# Designing a minibinder against ribonuclease VapC

The target is the bacterial ribonuclease VapC.

Target sequence: METSTTSDTVLGFDTGFFQRLYARDAQATTAWDDVRAERAVGAISCITLFELERLGLRGGVLPRDVAEGLVRSLPVTCRVVWLGADDGADRLHRAVRLAHGNGLAMADAIILTSLLDAGATTVYTTDSDFERYDGPVHVVQL

Starting binder: MKKSEEERADLIRDAYREFGLLLGKSPEALDEAFERIVERHGLEKGSEEYELVKAIFDVFKKLNQ

Here is the predicted structure of the unmutated complex.
């Protein structure tokens, strides 16, 4: 087995992070550089793939073909947490508890639960609701 | 020369990974990545595989403008 020599750091990203990265936000760009340089592993929920594609269909900040390119790129650049297979129901169960206990909307709870399951210690987001979560993760609001 | 289905899948994965990691970087960085992929996979200009990677590249050029 071959390991990267030092990368134990997992950075979680929500949908808003990729909008800020597209707009060349300095904090977003720095975080993504860590992923590119393999100083960190990027992690996303499959819900973020859904939301990005939906943003492309709406237009505005992300053109449709750009959103589709991103959706095809992220599974090969990041650790993606899916809802299917063996642990999907358990992940949803835990997301329901997290949503209820912290007042989070369903999508946010699934995203946050997924990022925690991926091992994220830092979460980059544009959504201030993630600051309601008081567990052991550092939330960076962009 | 045609690539196998497995080789084509590897090519597509490589292109999306290389270009996706360059989000937020200059368009010139994308140009260099395109040339690396062409060389890495032995793509002939005008081949089906070259044109496929070019199409993916063009999407990411819009992202980085």
């Amino acid at each position: 087995m071959e390991t990267s020599t030092t990368s134990d750091t997992v950075l979680g990203f929500d949908t808003g992070f990729f909008q800020r990265l597209y707009a060349r936000d300095a904090q977003a760009t720095t975080a993504w550089d860590d992923v590119r340089a393999e100083r960190a592993v990027g992690a996303i929920s499959c819900i973020t793939l859904f939301e990005l594609e939906r943003l492309g269909l709406r237009g505005g900040v992300l053109p449709r073909d750009v959103a589709e390119g991103l959706v095809r790129s992220l599974p090969v650049t990041c650790r993606v947490v899916w809802l299917g297979a063996d642990d999907g129901a358990d992940r949803l169960h835990r997301a329901v508890r997290l949503a209820h206990g912290n007042g989070l909307a369903m999508a946010d709870a699934i995203i946050l639960t997924s990022l925690l399951d991926a091992g994220a210690t830092t979460v980059y987001t544009t959504d201030s609701d993630f600051e309601r979560y008081d567990g052991p993760v550092h939330v960076v609001q962009l | 020369m045609k690539k196998s289905e497995e080789e084509r899948a590897d090519l597509i994965r490589d292109a999306y990974r290389e270009f996706g990691l360059l989000l937020g970087k200059s368009p010139e960085a994308l140009d260099e990545a395109f040339e690396r992929i062409v060389e890495r996979h032995g793509l002939e200009k005008g081949s089906e595989e070259y044109e496929l990677v070019k199409a993916i590249f063009d999407v990411f050029k819009k992202l980085n403008q």

All structures and binding effects described here are computed by a model rather than measured.

Round 1. The starting binder, our first working design, gets glutamine in place of Gly20 and phenylalanine in place of Leu23. Gly20, in helix 1, makes a backbone hydrogen bond to the target's Trp32, and Leu23, in the following loop, rests on target Leu21 and Leu70. The pair ranks lower and is dropped. The model finds no reliable placement for it. Both side chains grow, so crowding is plausible, but either mutation could be responsible.

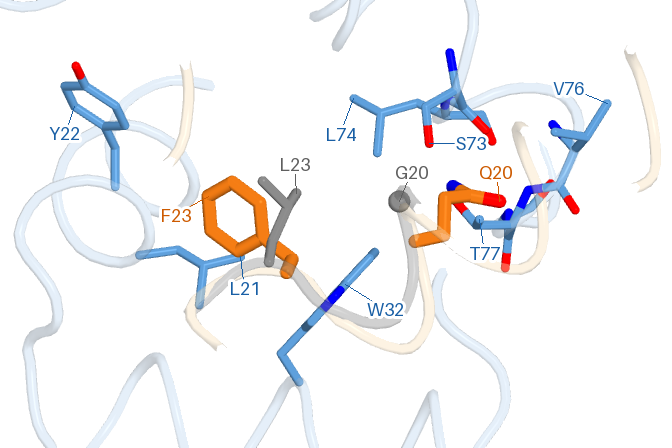
Glutamine in place of Gly20 and phenylalanine in place of Leu23, laid onto the earlier pose, with old side chains gray, new ones orange and target residues, including Leu21 and Trp32, blue. Dashes in these pictures mark polar contacts in a single prediction; the description keeps to bonds found in a majority of the models.

Round 2. Histidine goes in place of Tyr16, and leucine in place of Lys25. Tyr16, in helix 1, lies against target Arg72 and Ser73, with a backbone hydrogen bond to the latter. The loop's Lys25 forms a salt bridge with target Asp33 but sits near the like-charged target Arg36. Predicted affinity falls, and the binding pose is uncertain. The smaller ring, the loss of the charge pair, or both may be the cause.

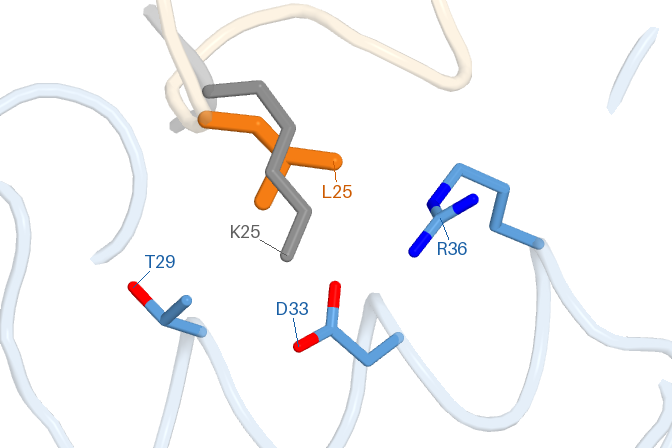
Leucine in place of Lys25, laid onto the earlier pose beside target Thr29, Asp33 and Arg36.

Round 3. Next come proline in place of Lys25, the partner of target Asp33, and tryptophan in place of Phe60, which lies over target Gly69 from helix 3. This variant underperforms in silico and has no dependable pose. Proline may restrict the loop, and tryptophan may be too bulky for such a close approach to the target's helix.

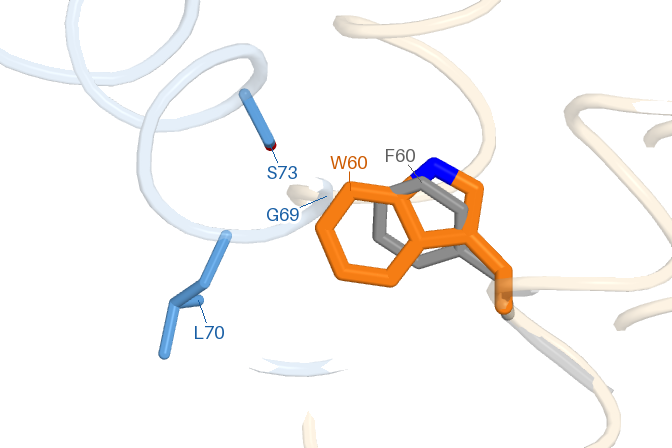
Tryptophan in place of Phe60, laid onto the earlier pose near target Gly69, Leu70 and Ser73.

Round 4. Histidine in place of Tyr16 returns, now with methionine in place of the binder's Leu21. The tyrosine touches target Arg72 and Ser73, and the leucine, also in helix 1, touches target Arg36 and Thr77. The result ranks lower, without a trustworthy pose. Histidine is common to this round and round 2, which casts suspicion on it, though neither tests it alone.

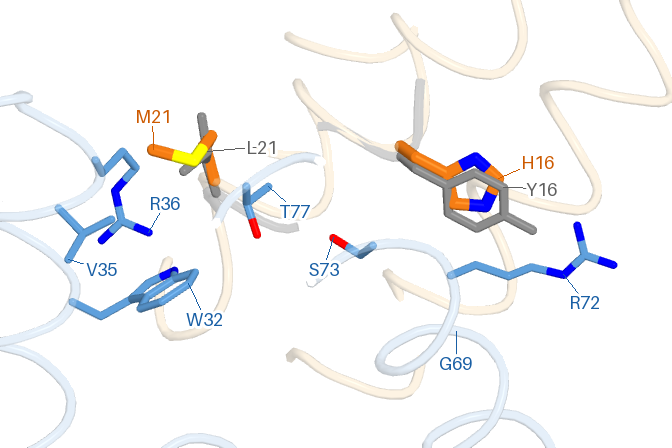
Histidine in place of Tyr16 and methionine in place of binder Leu21, with target Arg36, Arg72, Ser73 and Thr77.

Round 5. The sole mutation is aspartate in place of Val59, a helix 3 residue that leans on target Asp65. It is predicted to be harmful, so the starting binder remains the working design. The model cannot settle on a complex, but a likely explanation is that a small hydrophobic contact gives way to repulsion between two acids.

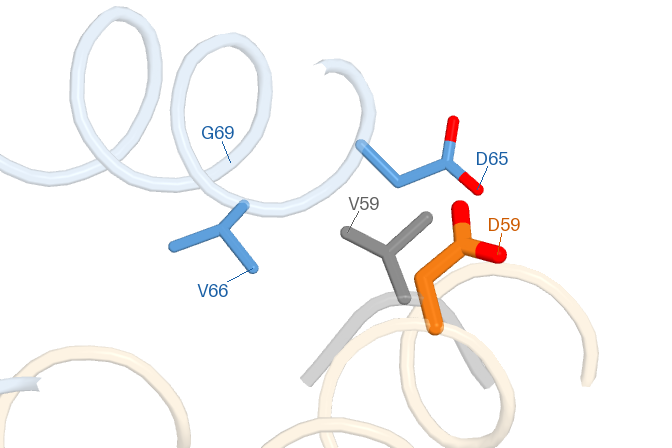
Aspartate in place of Val59, with target Asp65, Val66 and Gly69.

Round 6. This round puts leucine in place of Arg17 and tyrosine in place of Leu23. Arg17 reaches from helix 1 to target Thr77, while Leu23 meets target Leu21 and Leu70. Predicted affinity falls, and no clear pose emerges. As in round 1, an aromatic ring may be too large for position 23, although the accompanying mutation again prevents a firm conclusion.

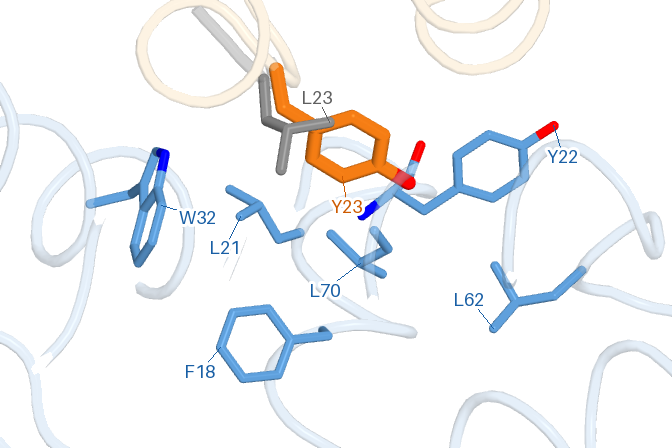
Tyrosine in place of Leu23, laid onto the earlier pose among target Phe18, Leu21, Trp32 and Leu70.

Round 7. Helix 3 receives phenylalanine in place of Leu63, which contacts target Tyr22 and Val66. The variant ranks far higher and becomes the working design. The ring keeps both contacts and also reaches target Leu21 and Leu70. Elsewhere, binder Leu23 now meets target Trp32, and binder Lys62 settles against target Asp65 and Val66. Phenylalanine probably fills a hydrophobic hollow that leucine only partly occupies, letting the surrounding surfaces fit more closely.

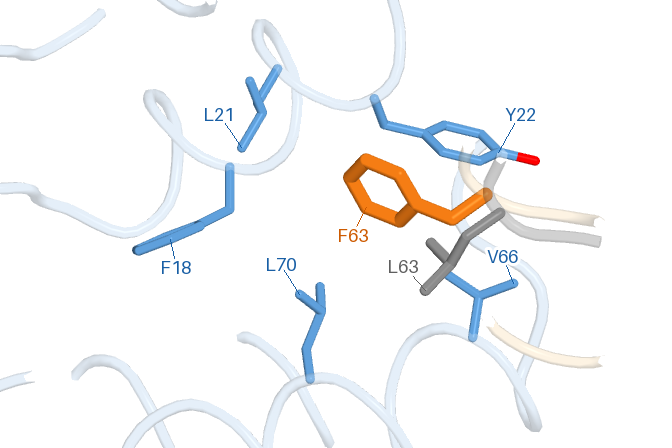
Phenylalanine in place of Leu63, with target Phe18, Leu21, Tyr22, Val66 and Leu70.

Round 8. The mutations are leucine in place of Lys3, which has no lasting target contact, and glutamine in place of Lys25, which pairs with target Asp33 close to target Arg36. Predicted affinity rises, and both are carried forward. Gln25 only grazes target Thr29, Asp33 and Arg36. Glutamine may suit this mixed-charge patch because it avoids repelling the arginine while staying polar, unlike the earlier leucine and proline. A contribution from Leu3 cannot be excluded.

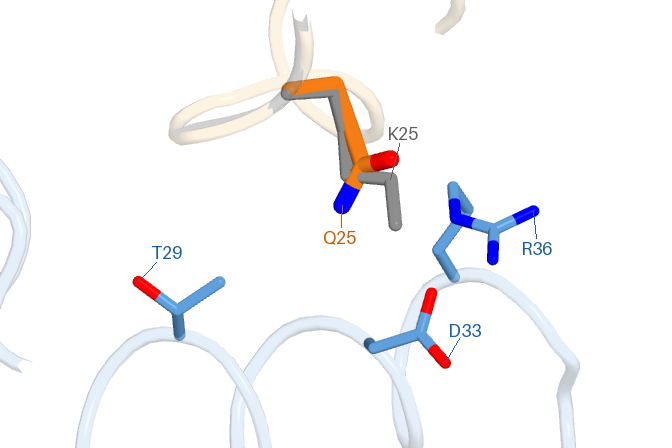
Glutamine in place of Lys25, with target Thr29, Asp33 and Arg36.

Round 9. Lysine is tried in place of Arg17, which in the working design rests on target Val76 and hydrogen bonds to its backbone. The ranking hardly moves, and arginine stays. Lysine keeps the packing but loses the hydrogen bond, suggesting that this bond adds little.

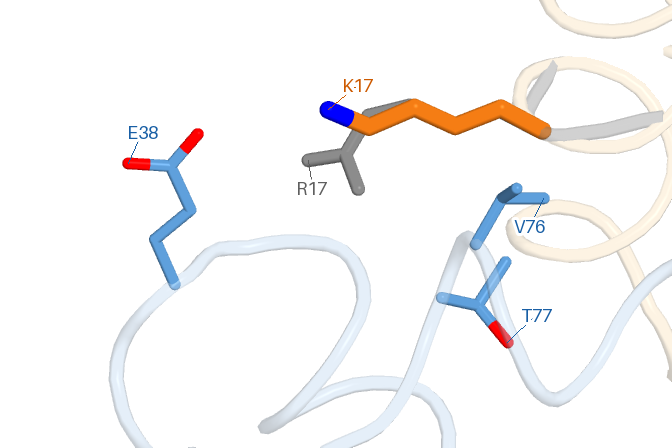
Lysine in place of Arg17, with target Glu38, Val76 and Thr77.

Round 10. Helix 3 gets alanine in place of Leu52 and arginine in place of Phe57, neither of which consistently touches the target. The pair outperforms the working design in silico and is adopted. The new residues also stay off the interface, but binder Gln25 gains a hydrogen bond to target Asp33, and binder Val59 gains contact with target Val66. The helices may shift a little, though direct contacts at the mutated sites do not explain the gain, and neither mutation can take sole credit.

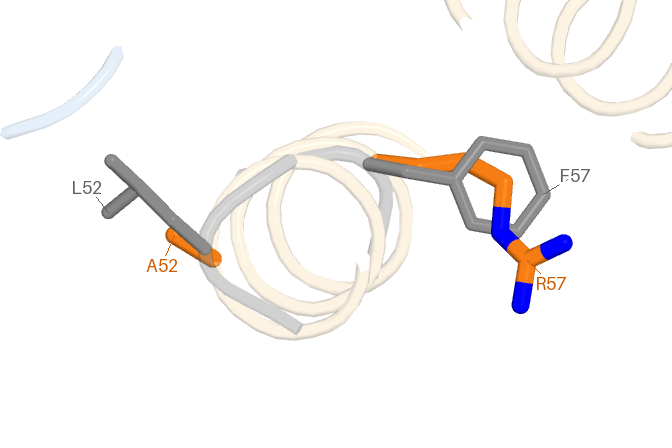
Alanine in place of Leu52 and arginine in place of Phe57, with no target residue close enough to draw.

Round 11. Here lysine goes in place of Arg13, which touches target Val76 from helix 1, and glutamine in place of Gly24, a loop residue that skims target Leu21 and Arg24. Predicted affinity is about level, and neither is kept. Lys13 still meets target Val76. Gln24 lies against target Leu21 and Arg24 and hydrogen bonds to the backbone of target Leu21 and Tyr22. Binder Lys62 picks up target Pro63, but binder Val59 loses target Asp65 and Val66, so the gains and losses may cancel.

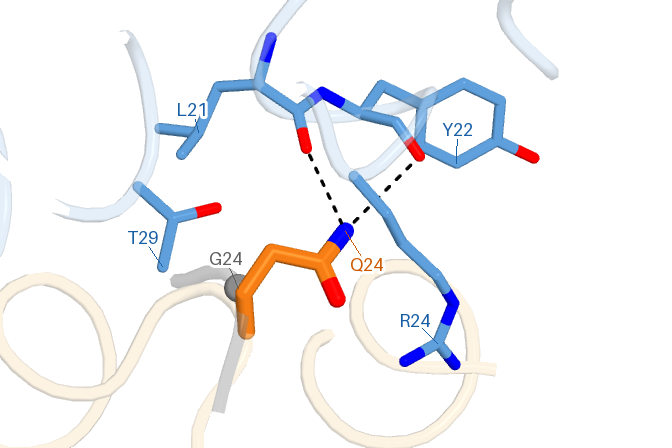
Glutamine in place of Gly24, with target Leu21, Tyr22, Arg24 and Thr29.

Round 12. Aspartate in place of Gln25 is combined with alanine in place of Phe63. The glutamine hydrogen bonds to target Asp33, and the ring contacts target Leu21, Tyr22, Val66 and Leu70. This variant ranks far lower and is discarded. Ala63 retains target Tyr22 and Val66 and makes a backbone hydrogen bond to target Arg24, but reaches neither leucine. Binder Leu23 also loses target Trp32, and binder Phe60 loses target Ser73. New salt bridges, from Asp25 to target Arg36 and from binder Arg17 to target Glu38, do not make up the difference. Given round 7, the emptied hollow is the likely main cost, although an acid near target Asp33 could contribute.

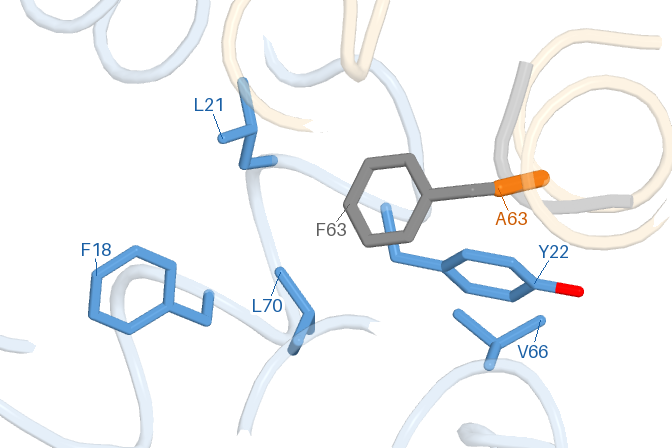
Alanine in place of Phe63, with target Phe18, Leu21, Tyr22, Val66 and Leu70.

Round 13. The only change is phenylalanine in place of Tyr16, which lies along target Arg72 and Ser73 and has a backbone hydrogen bond to that serine. Predicted affinity falls sharply, and tyrosine stays. Only a hydroxyl has been removed, so that group appears important, perhaps because it suits these polar surroundings. Histidine lacks it too, but with no reliable pose the exact role is unresolved.

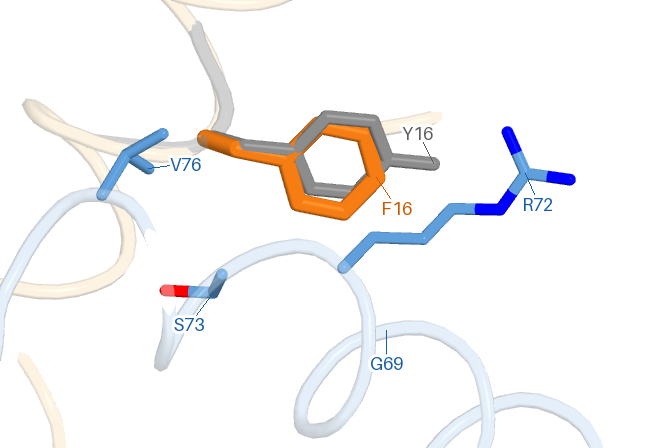
Phenylalanine in place of Tyr16, laid onto the earlier pose by target Gly69, Arg72, Ser73 and Val76.

Round 14. The loop takes asparagine in place of Leu23, which now nestles among target Leu21, Trp32 and Leu70. The mutation is predicted to be very harmful and is rejected. No convincing complex forms in the model, probably because a polar amide is costly to bury in this hydrophobic patch. Together with the aromatic variants, this suggests that the site needs both leucine's nonpolar character and its moderate size.

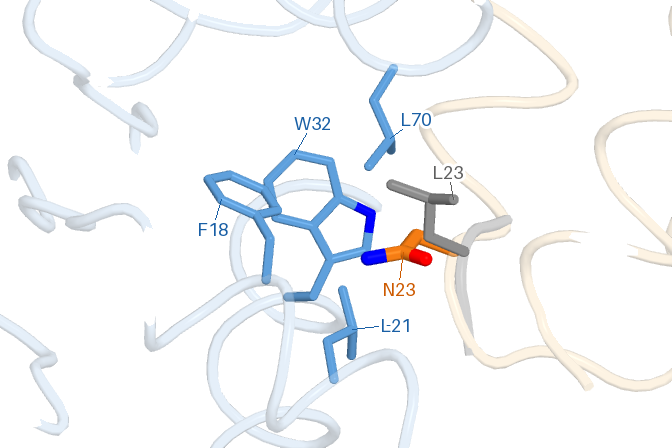
Asparagine in place of Leu23, laid onto the earlier pose among target Phe18, Leu21, Trp32 and Leu70.

Round 15. Helix 2 gets alanine in place of Val38 and lysine in place of Glu39, both without stable target contacts. The pair is predicted to be harmless but brings no gain and is not kept. Neither new side chain engages the target, which probably explains the indifference.

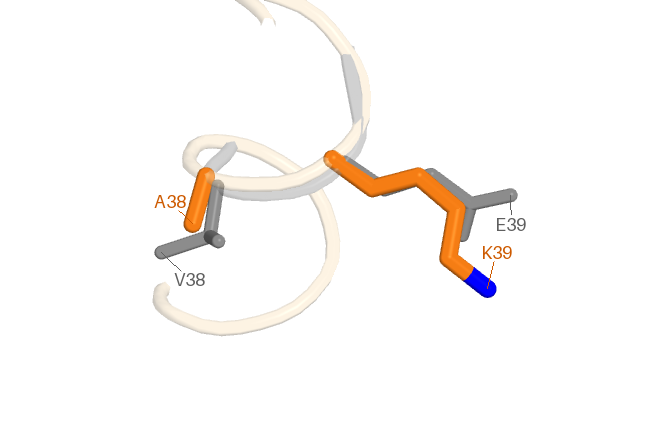
Alanine in place of Val38 and lysine in place of Glu39, with no target residue near enough to show.

Round 16. Lysine goes in place of Glu32, another helix 2 residue off the interface. It ranks about the same, leaving the working design unchanged. Lys32 makes no lasting target contact. A salt bridge appears between binder Arg17 and target Glu38, with no evident benefit.

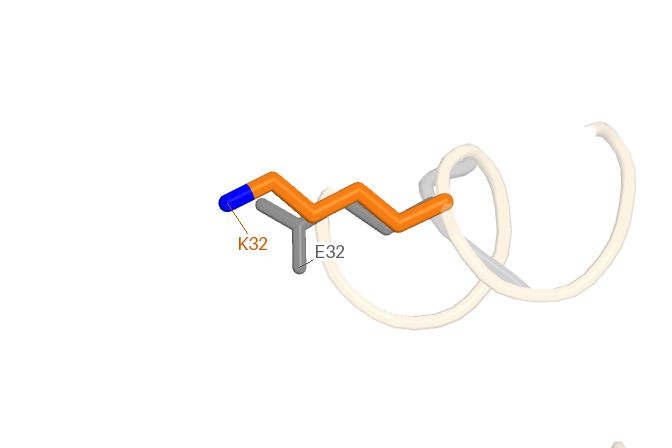
Lysine in place of Glu32, with no target residue in drawing range.

Round 17. Alanine in place of Val38, which has no regular partner on the target, is now tested alone. Predicted affinity holds steady, and valine stays. Alanine likewise remains clear of the interface, in agreement with round 15.

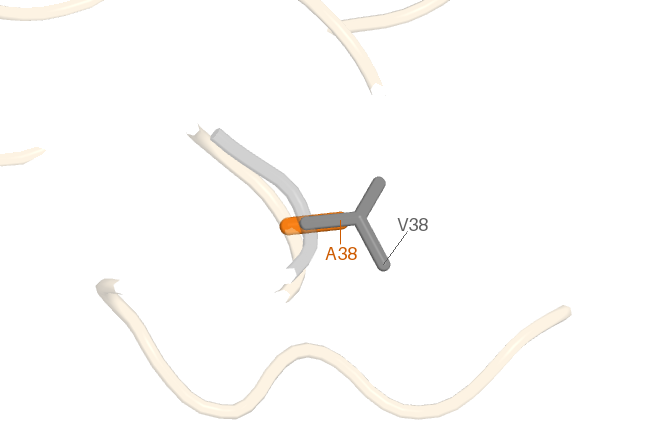
Alanine in place of Val38, with no target residue close enough to draw.

Round 18. Lysine is put in place of Arg40, a helix 2 residue with no persistent target contact. The variant performs about as well as the working design in silico and is not adopted. Lysine finds no target partner either, and it preserves the charge, so the interface probably sees little difference.

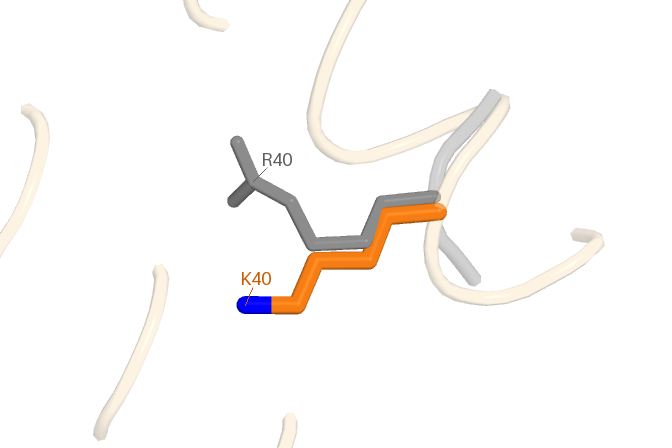
Lysine in place of Arg40, with no target residue near enough to show.

The best design overall is the one from round 10, which carries Leu3, Gln25, Ala52, Arg57 and Phe63. It ranks far higher than the starting binder, and its interface is predicted with confidence.

Final binder: MKLSEEERADLIRDAYREFGLLLGQSPEALDEAFERIVERHGLEKGSEEYEAVKAIRDVFKKFNQ

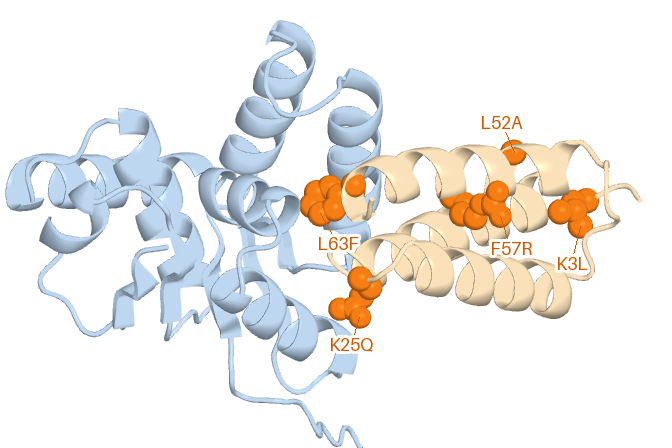
The whole final complex, with the target pale blue, the binder pale orange and side chains that differ from the start as orange spheres.

Above all, the predictions favor a close hydrophobic fit to the target patch formed by Leu21, Tyr22, Trp32, Val66 and Leu70. The binder covers it best with an aromatic phenylalanine at 63 and a medium-sized leucine at 23. Tyrosine, hydroxyl included, is strongly preferred at binder position 16, against target Arg72 and Ser73. Beside target Asp65, the favored arrangement is a small nonpolar Val59 on the binder, with its Lys62, never varied here, supplying a salt bridge. Evidence from paired mutations is less certain but supports a neutral, polar glutamine at 25 and keeping the binder's Gly20, Leu21 and Phe60.

The predictions argue against a polar or aromatic residue at binder position 23, a small one at 63, an acid at 59, and phenylalanine or histidine at 16. Lysine is tolerated at 13 and 17, and the helix 2 mutations tried make little difference, although changes away from the interface can matter, as the pair at 52 and 57 shows. Extra hydrogen bonds and salt bridges do not reliably raise predicted affinity, so the model favors securing the hydrophobic fit first.